A phenylalanine in a surface loop, flanked by a lysine and a proline, was the most distinctive residue of this site. Beside its greasy ring lay a second phenylalanine, an acidic patch, and strands bearing a tyrosine and a histidine. The target was a glyoxalase family protein from Actinomycetes, or possibly one domain of it, and the binder was a nanobody.

Target sequence: MSQTFTPYIMFPGNADEVFHYYQAIFGGELQIGHYSDVDTSKFPFDPPAEAVSHAELDGGLIHLAGGDGIAGPGRTLPPLDSDVYSFLIGLDSVPEAEALIAKLTGTGATVSMPFALAPWGDHYGQVTDRFGVMWAIVVPGTR

Starting nanobody: DVQLVESGGGLVQPGGSLRLSCAASESITNLNIMAWYRQGPGEQRELVAVIIGIVRTYYADSVKGRFTISRDNAKNMVYLLMSNLRPEDTAVYYCNRDEKAPWGQGTQVTVSS

Structure prediction before any mutation:
């Protein structure tokens, strides 16, 4: 078995919307399940029926897994956006990167850093999608 | 339906350990949620542990810190590692995806000095 790394996100109730959006943007196959698929009446937590129990998107530009978080009594779920963590996608060509960025900005993303040739020789830019997730996009230089 | 066969039970002294196994007749990769239940003498069947995907686990308070549920989708297996066993853990143990799916025969765990 080869080593793998998969970001695993506990969403604030919108995993279904976010995973379907990412499938449309990044491609791949989406497997997604909900707590309504099984009887949860004896579970030691109380999930909303419509909440995503587990989802996985793979085979396109990203591999991502997760589900909806479940708040304890008197607690709210943390938001999805972060000033600390983001994700980086490496692509083979500038036209590919520009097309991806256009798909994101055309569906509500904001440009955090314009995509351009950077001082270190790569083309690099950052966009924050409509859910608050930042995507860095890089096309490595020939060097 | 997926057939589930439990094994690994036995007689054990208090403080001992056992690992229960649940063999599935077909792929369980698409079964997001798998669980272990138990039924003690004269008691109703209760949920012991649940695993969602392969990483998220939840436990009944009575077993938290002592039991570990896991799964191996490649082998079509679900496991329950039980440690620091107590007489109150004596029961027939069952794996299932929920209470409405067909039950297997279970595996007996007896904790007795």
């Amino acid at each position: 078995m080869s080593q793998t790394f998969t970001p695993y996100i506990m969403f604030p109730g919108n995993a279904d919307e976010v995973f379907h959006y990412y499938q449309a943007i990044f491609g791949g196959e989406l497997q997604i399940g909900h707590y309504s698929d099984v009887d949860t009446s004896k579970f030691p937590f109380d999930p909303p029926a419509e909440a995503v129990s587990h989802a996985e998107l793979d085979g396109g530009l990203i591999h991502l897994a997760g589900g909806d978080g479940i708040a304890g009594p008197g607690r709210t779920l943390p938001p999805l956006d972060s000033d600390v963590y983001s994700f980086l996608i490496g692509l083979d060509s500038v036209p590919e990167a520009e097309a991806l960025i256009a798909k994101l900005t055309g569906t509500g993303a904001t440009v955090s850093m314009p995509f351009a040739l950077a001082p270190w020789g790569d083309h690099y830019g950052q966009v924050t999608d409509r859910f608050g997730v930042m995507w860095a996009i890089v096309v490595p230089g020939t060097r | 339906d997926v057939q589930l066969v439990e094994s690994g039970g036995g007689l054990v002294q208090p403080g001992g350990s056992l690992r229960l196994s649940c063999a599935a007749s077909e792929s369980i990769t698409n079964l997001n949620i798998m669980a272990w239940y138990r039924q003690g003498p004269g008691e109703q069947r209760e949920l012991v542990a649940v695993i969602i995907g392969i990483v998220r686990t939840y436990y009944a308070d009575s077993v938290k810190g002592r039991f570990t549920i896991s799964r191996d989708n490649a082998k079509n297996m679900v496991y329950l590692l039980m440690s620091n066993l107590r007489p109150e853990d004596t029961a027939v143990y069952y794996c299932n995806r929920d209470e409405k799916a067909p039950w297997g025969q279970g595996t007996q765990v007896t904790v007795s000095s």

Every structure and binding outcome here came from computation, with nothing measured. Residues are numbered sequentially along each chain, not by an antibody scheme. Each step changed the working design, the best nanobody so far, and was compared with it.

## Step 1: V55A

V55A, in CDR2, was predicted to leave binding about the same. The binder's Val55 had rested against the target's Tyr8. The shorter alanine lost that contact, but neighbouring Ile54 took it up, which may have compensated. Valine stayed.

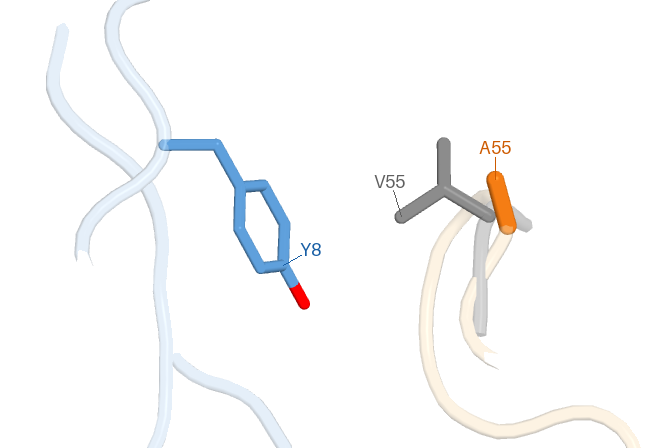
V55A beside the target's Tyr8, with the old side chain gray, the new one orange and target residues blue. Only one of the repeated predictions is pictured each time, with dashes for its possible hydrogen bonds; a bond that most other predictions lack is treated as absent in the text.

## Step 2: I54P

I54P was predicted to boost binding. Ile54 of CDR2 had made no lasting contact, whereas proline sat against the target's Tyr8 and His54. Proline stacks well on aromatic rings and restricts the backbone, and either property could have helped. This became the working design.

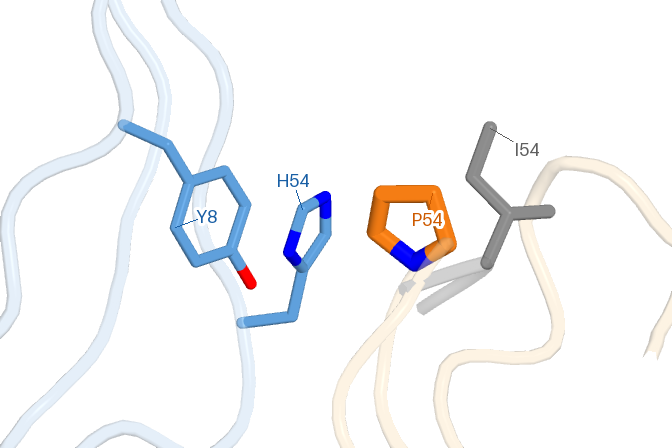
I54P with the target's Tyr8 and His54.

## Step 3: Y58I and Y59L

Together, the CDR2 changes Y58I and Y59L were predicted to diminish binding. Isoleucine kept Tyr58's contacts with the target's Pro44 and Phe45, while leucine lost Tyr59's faint touch on Pro44. Despite some gains elsewhere, the binder's Arg56 lost its hydrogen bond to the target's Tyr8, and its Glu99 lost a salt bridge to the target's Lys42. This step could not separate the two changes, and both were dropped.

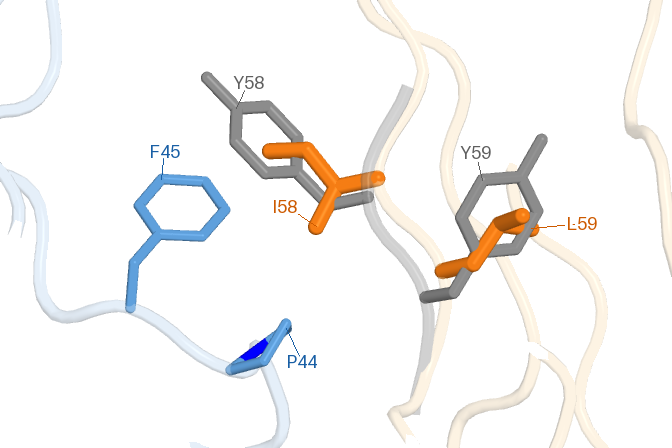
Y58I and Y59L near the target's Pro44 and Phe45.

## Step 4: R56I

The prediction for R56I was diminished binding. Arg56 of CDR2 had hydrogen-bonded to the target's Tyr8, Tyr35 and Ser53 backbone while lying against Tyr8 and Met10. Isoleucine kept only the Met10 contact. This pocket apparently rewarded a long side chain ending in hydrogen-bond donors, so arginine remained.

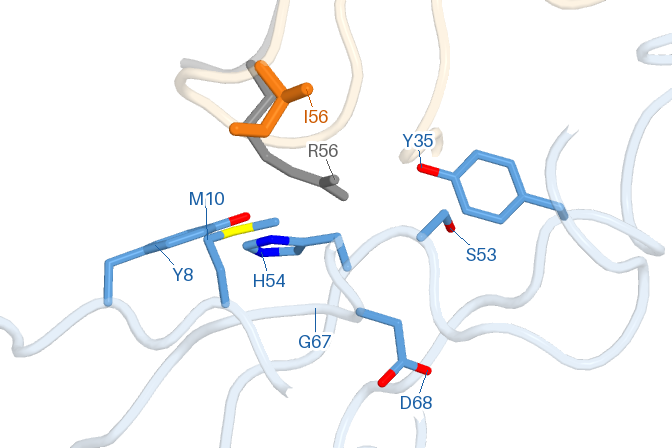
R56I among target residues including Tyr8, Met10, Tyr35 and Ser53.

## Step 5: G53D

With G53D, binding was predicted to diminish. Gly53 of CDR2 had only grazed the target's His54. Aspartate gained backbone hydrogen bonds with the target's Tyr8 and His54, while the binder's Ile52 slipped off the target's Phe45. Loop strain or the cost of partly burying a charge may have outweighed the new bonds. Glycine was kept.

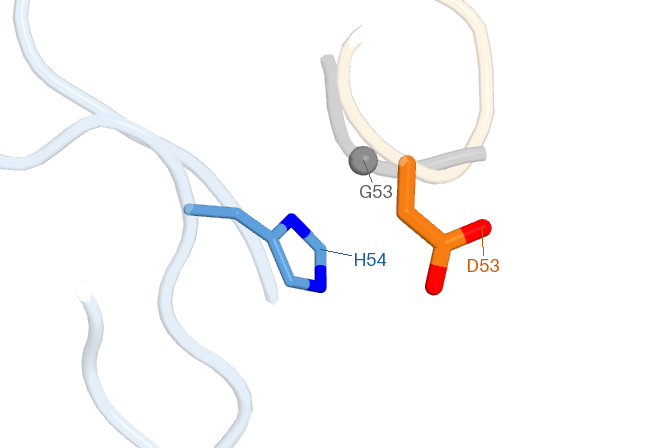
G53D next to the target's His54.

## Step 6: I52R and R56K

Pairing I52R with R56K was predicted to diminish binding greatly. The binder's Ile52 had nestled against the target's Tyr35, Phe45 and Ser53, near the hydrogen bonds of Arg56. The changed nanobody could not be placed reliably, so its contacts were unknown. A bulky charge may have suited the aromatic surroundings poorly, and lysine cannot reproduce arginine's spread of donors, but neither change could be blamed alone. Both were discarded.

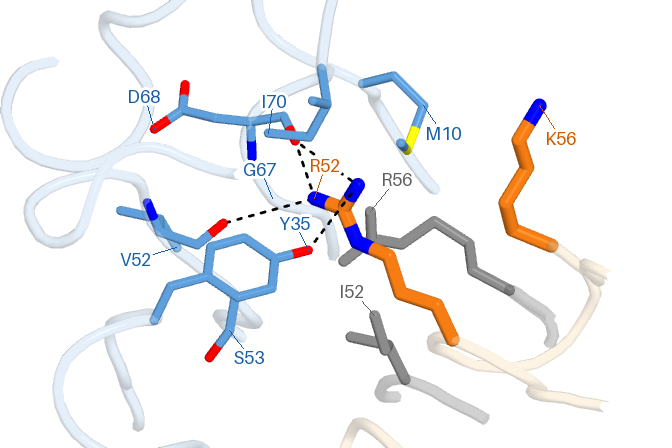
I52R and R56K with target residues including Met10, Tyr35 and Ser53.

## Step 7: V50Y

V50Y was predicted to diminish binding sharply. Val50 of CDR2 had touched the target's Phe43, and tyrosine reached Pro44 as well. However, the binder's Leu47 lost the target's Phe43, its Ile52 lost Phe45, and its Arg45 lost a backbone hydrogen bond to Lys42. The large ring probably crowded the target loop away from these neighbours. Valine was retained.

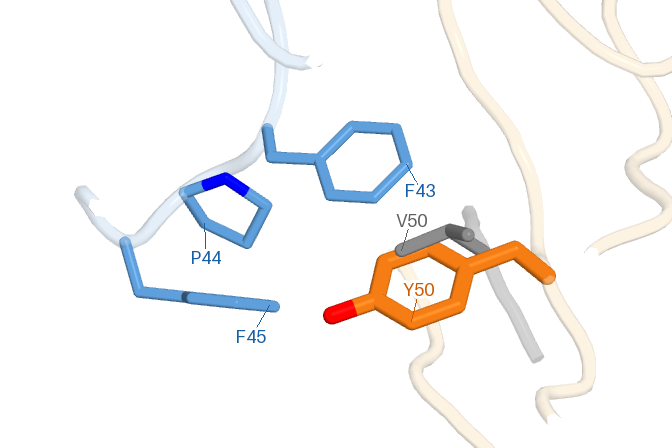
V50Y against the target's Phe43, Pro44 and Phe45.

## Step 8: E99R

Reversing a CDR3 charge with E99R was predicted to diminish binding by a large margin. Glu99 had formed a salt bridge with the target's Lys42, although it also lay near the like-charged Asp39. Arginine contacted Asp39 but gave up Lys42. The binder's Asp98 and Arg56 also lost hydrogen bonds, to the target's Asp39 backbone and Tyr8 respectively. Pairing with the lysine seemed to matter more than avoiding the aspartate, and glutamate stayed.

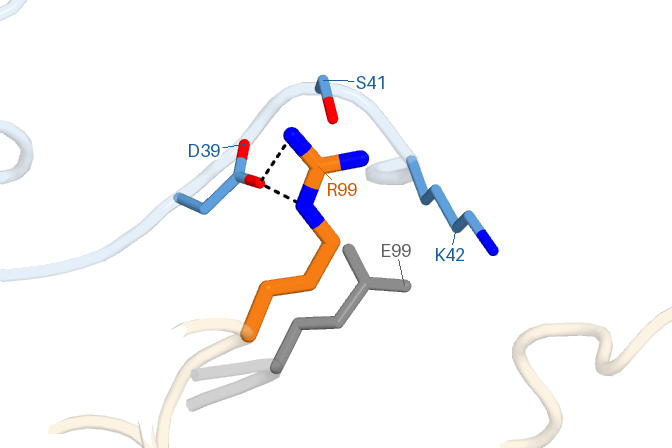
E99R near the target's Asp39, Ser41 and Lys42.

## Step 9: P54D

P54D, too, was predicted to diminish binding. The binder's proline had lain against the target's Tyr8 and His54, but aspartate, like the original isoleucine, held neither steadily. The compact, rigid ring seemed to fit where a branched or charged side chain did not. Proline was kept.

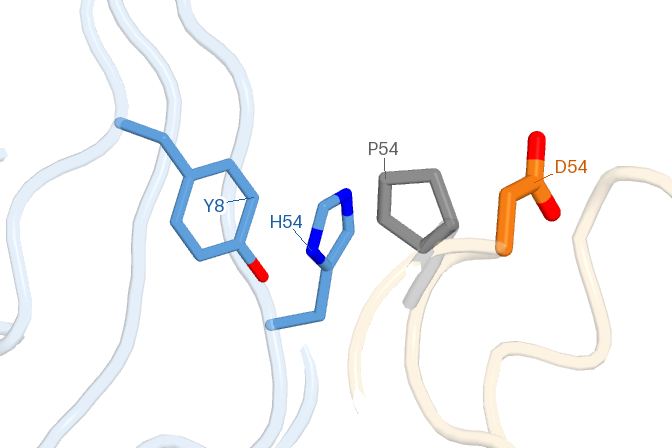
P54D with the target's Tyr8 and His54.

## Step 10: Y59E

A predicted boost in binding followed Y59E. Both tyrosine and glutamate merely brushed the target's Pro44, and no other contact shifted, so the contacts did not explain the gain. Glu59 joined the working design.

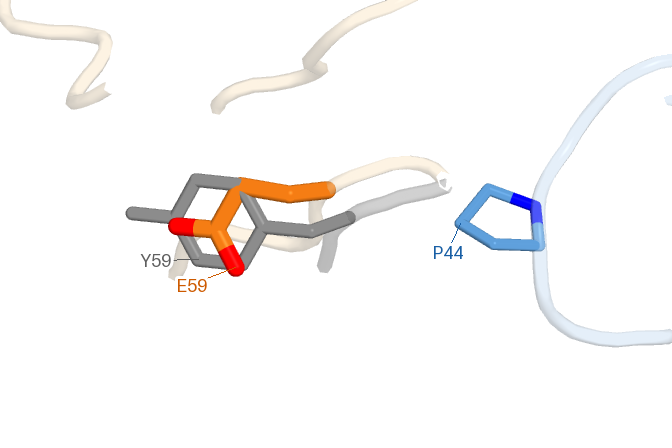
Y59E near the target's Pro44.

## Step 11: N32D and I52V

N32D in CDR1 and I52V in CDR2 were jointly predicted to boost binding. The binder's Asn32 had touched the target's His54, whereas aspartate had no steady partner. The smaller Val52 kept the target's Tyr35 and Ser53 but let go of Phe45.

CDR1 also engaged differently: its Asn30 now met the target's His54, and its Leu31 met the target's Gln31 and Ile32. This broader contact with the strands may have supplied the gain, though neither change could be credited alone. Both were carried forward.

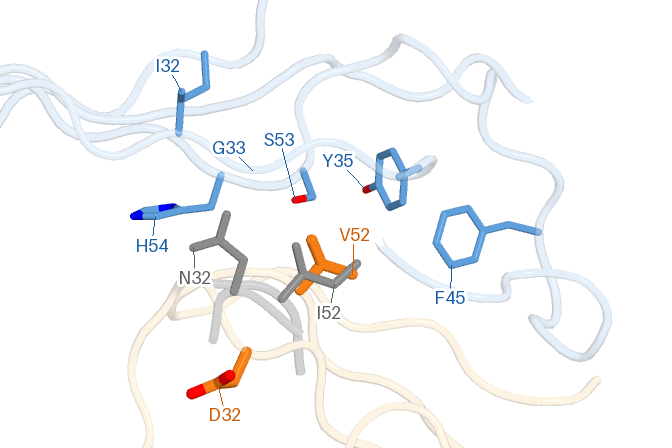
N32D and I52V with target residues including Tyr35, Phe45, Ser53 and His54.

## Step 12: M34L

Predicted binding held about steady with M34L. Neither side chain at this CDR1 position made lasting contact with the target, and neighbouring Ile33 traded the target's Val38 for Ser53. A conservative hydrophobic swap away from the interface apparently mattered little. Methionine remained.

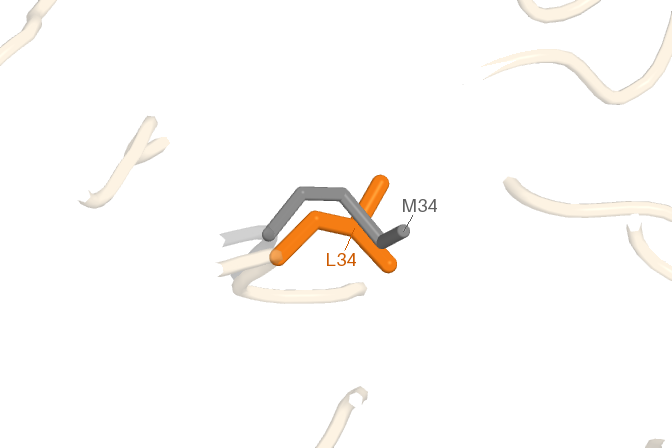
M34L, with no target residue close enough to be drawn.

## Step 13: Y58I

On its own, Y58I was predicted to diminish binding substantially. Isoleucine still touched the target's Pro44 and Phe45, but the binder's Leu47 lost the target's Lys42, and its Arg56 again lost the hydrogen bond to Tyr8. A flat aromatic ring probably seated the nanobody better than a branched side chain touching the same partners. This also made Y58I a likely contributor to the loss in step 3. Tyrosine stayed.

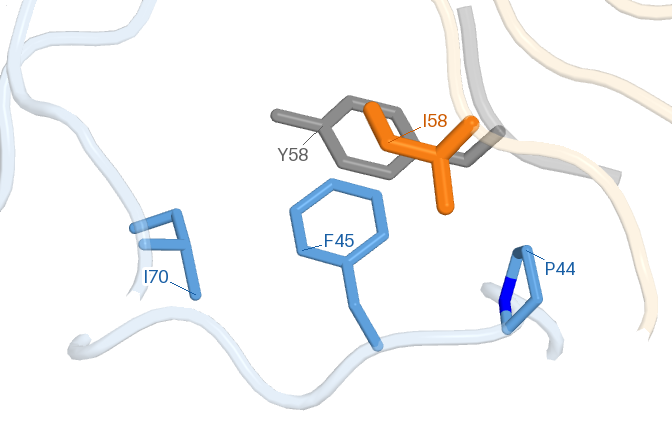
Y58I with the target's Pro44, Phe45 and Ile70.

## Step 14: L31P

Binding was predicted to diminish with L31P. The binder's Leu31 had spanned the target's Gln31, Ile32 and His54, and proline held none of them. It probably lacked the reach and may have bent CDR1, so the residue that suited position 54 did not suit this one. Leucine was retained.

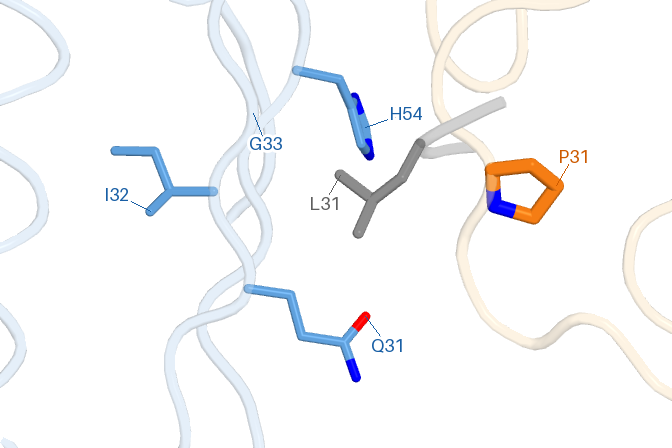
L31P beside the target's Gln31, Ile32, Gly33 and His54.

## Step 15: E59L

E59L made no clear difference to predicted binding. Leucine skimmed the target's Pro44 just as glutamate had, though the binder's Val50 lost its contact with that proline. The gain in step 10 therefore seemed not to require a negative charge, and may have come from removing tyrosine. The working design kept glutamate.

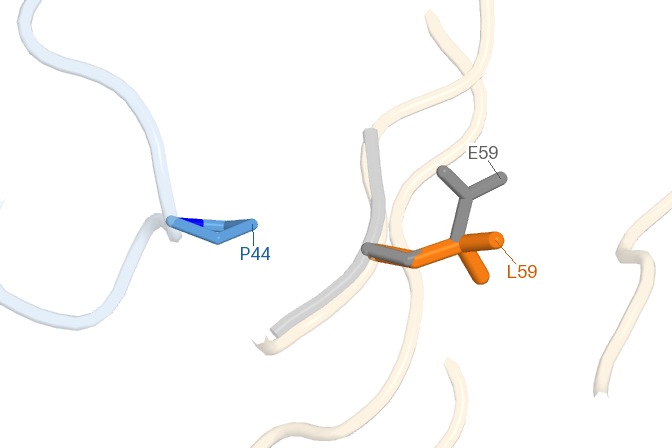
E59L near the target's Pro44.

## Step 16: T29S

For T29S, predicted binding was essentially unchanged. Neither residue at this CDR1 position contacted the target steadily, so removing a methyl group had little to disturb. Threonine stayed.

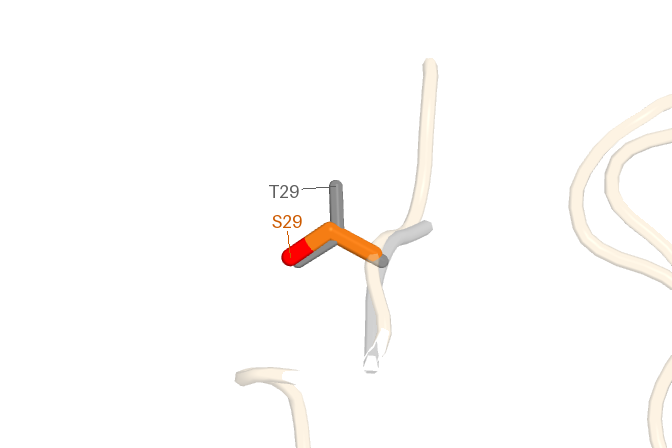
T29S, with no target residue near enough to be shown.

## The final design and the site

The best design was the one from step 11, carrying N32D, I52V, I54P and Y59E. It was predicted to bind far better than the starting nanobody, with a confidently modelled interface.

Final nanobody: DVQLVESGGGLVQPGGSLRLSCAASESITNLDIMAWYRQGPGEQRELVAVIVGPVRTYEADSVKGRFTISRDNAKNMVYLLMSNLRPEDTAVYYCNRDEKAPWGQGTQVTVSS

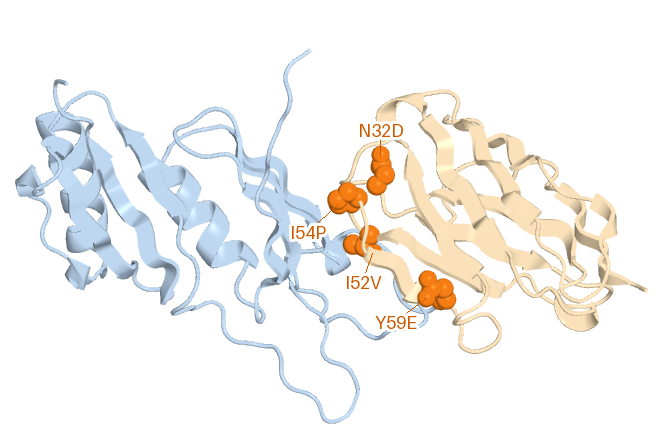
The final complex, with the target pale blue, the binder pale orange and side chains that differ from the start as orange spheres.

The predictions favored hydrophobic cover for the target's Phe43, Pro44 and Phe45, supplied by the binder's Ile33, Leu47, a small Val50 and an aromatic Tyr58. Against the target's strands, they favored a leucine at binder position 31, a flexible glycine at 53 and a proline at 54. Val52 fitted beside the target's Tyr35 and Ser53, although its benefit was never separated from that of Asp32.

Polar contacts completed the modelled interface. The binder's Arg56 hydrogen-bonded to the target's Tyr8 and the backbones of Ser53 and Asp68, its Asp98 bonded to the Asp39 backbone, and its Glu99 paired with Lys42. Binder positions 29, 34 and 55 tolerated the conservative changes tried, and 59 accepted glutamate or leucine.

The predictions disfavored a bulky ring at binder position 50, aspartate at 53 or 54, isoleucine at 56 or 58, proline at 31, arginine at 99, and Arg52 combined with Lys56. Above all, they favored side chains that fitted without displacing their neighbours' contacts.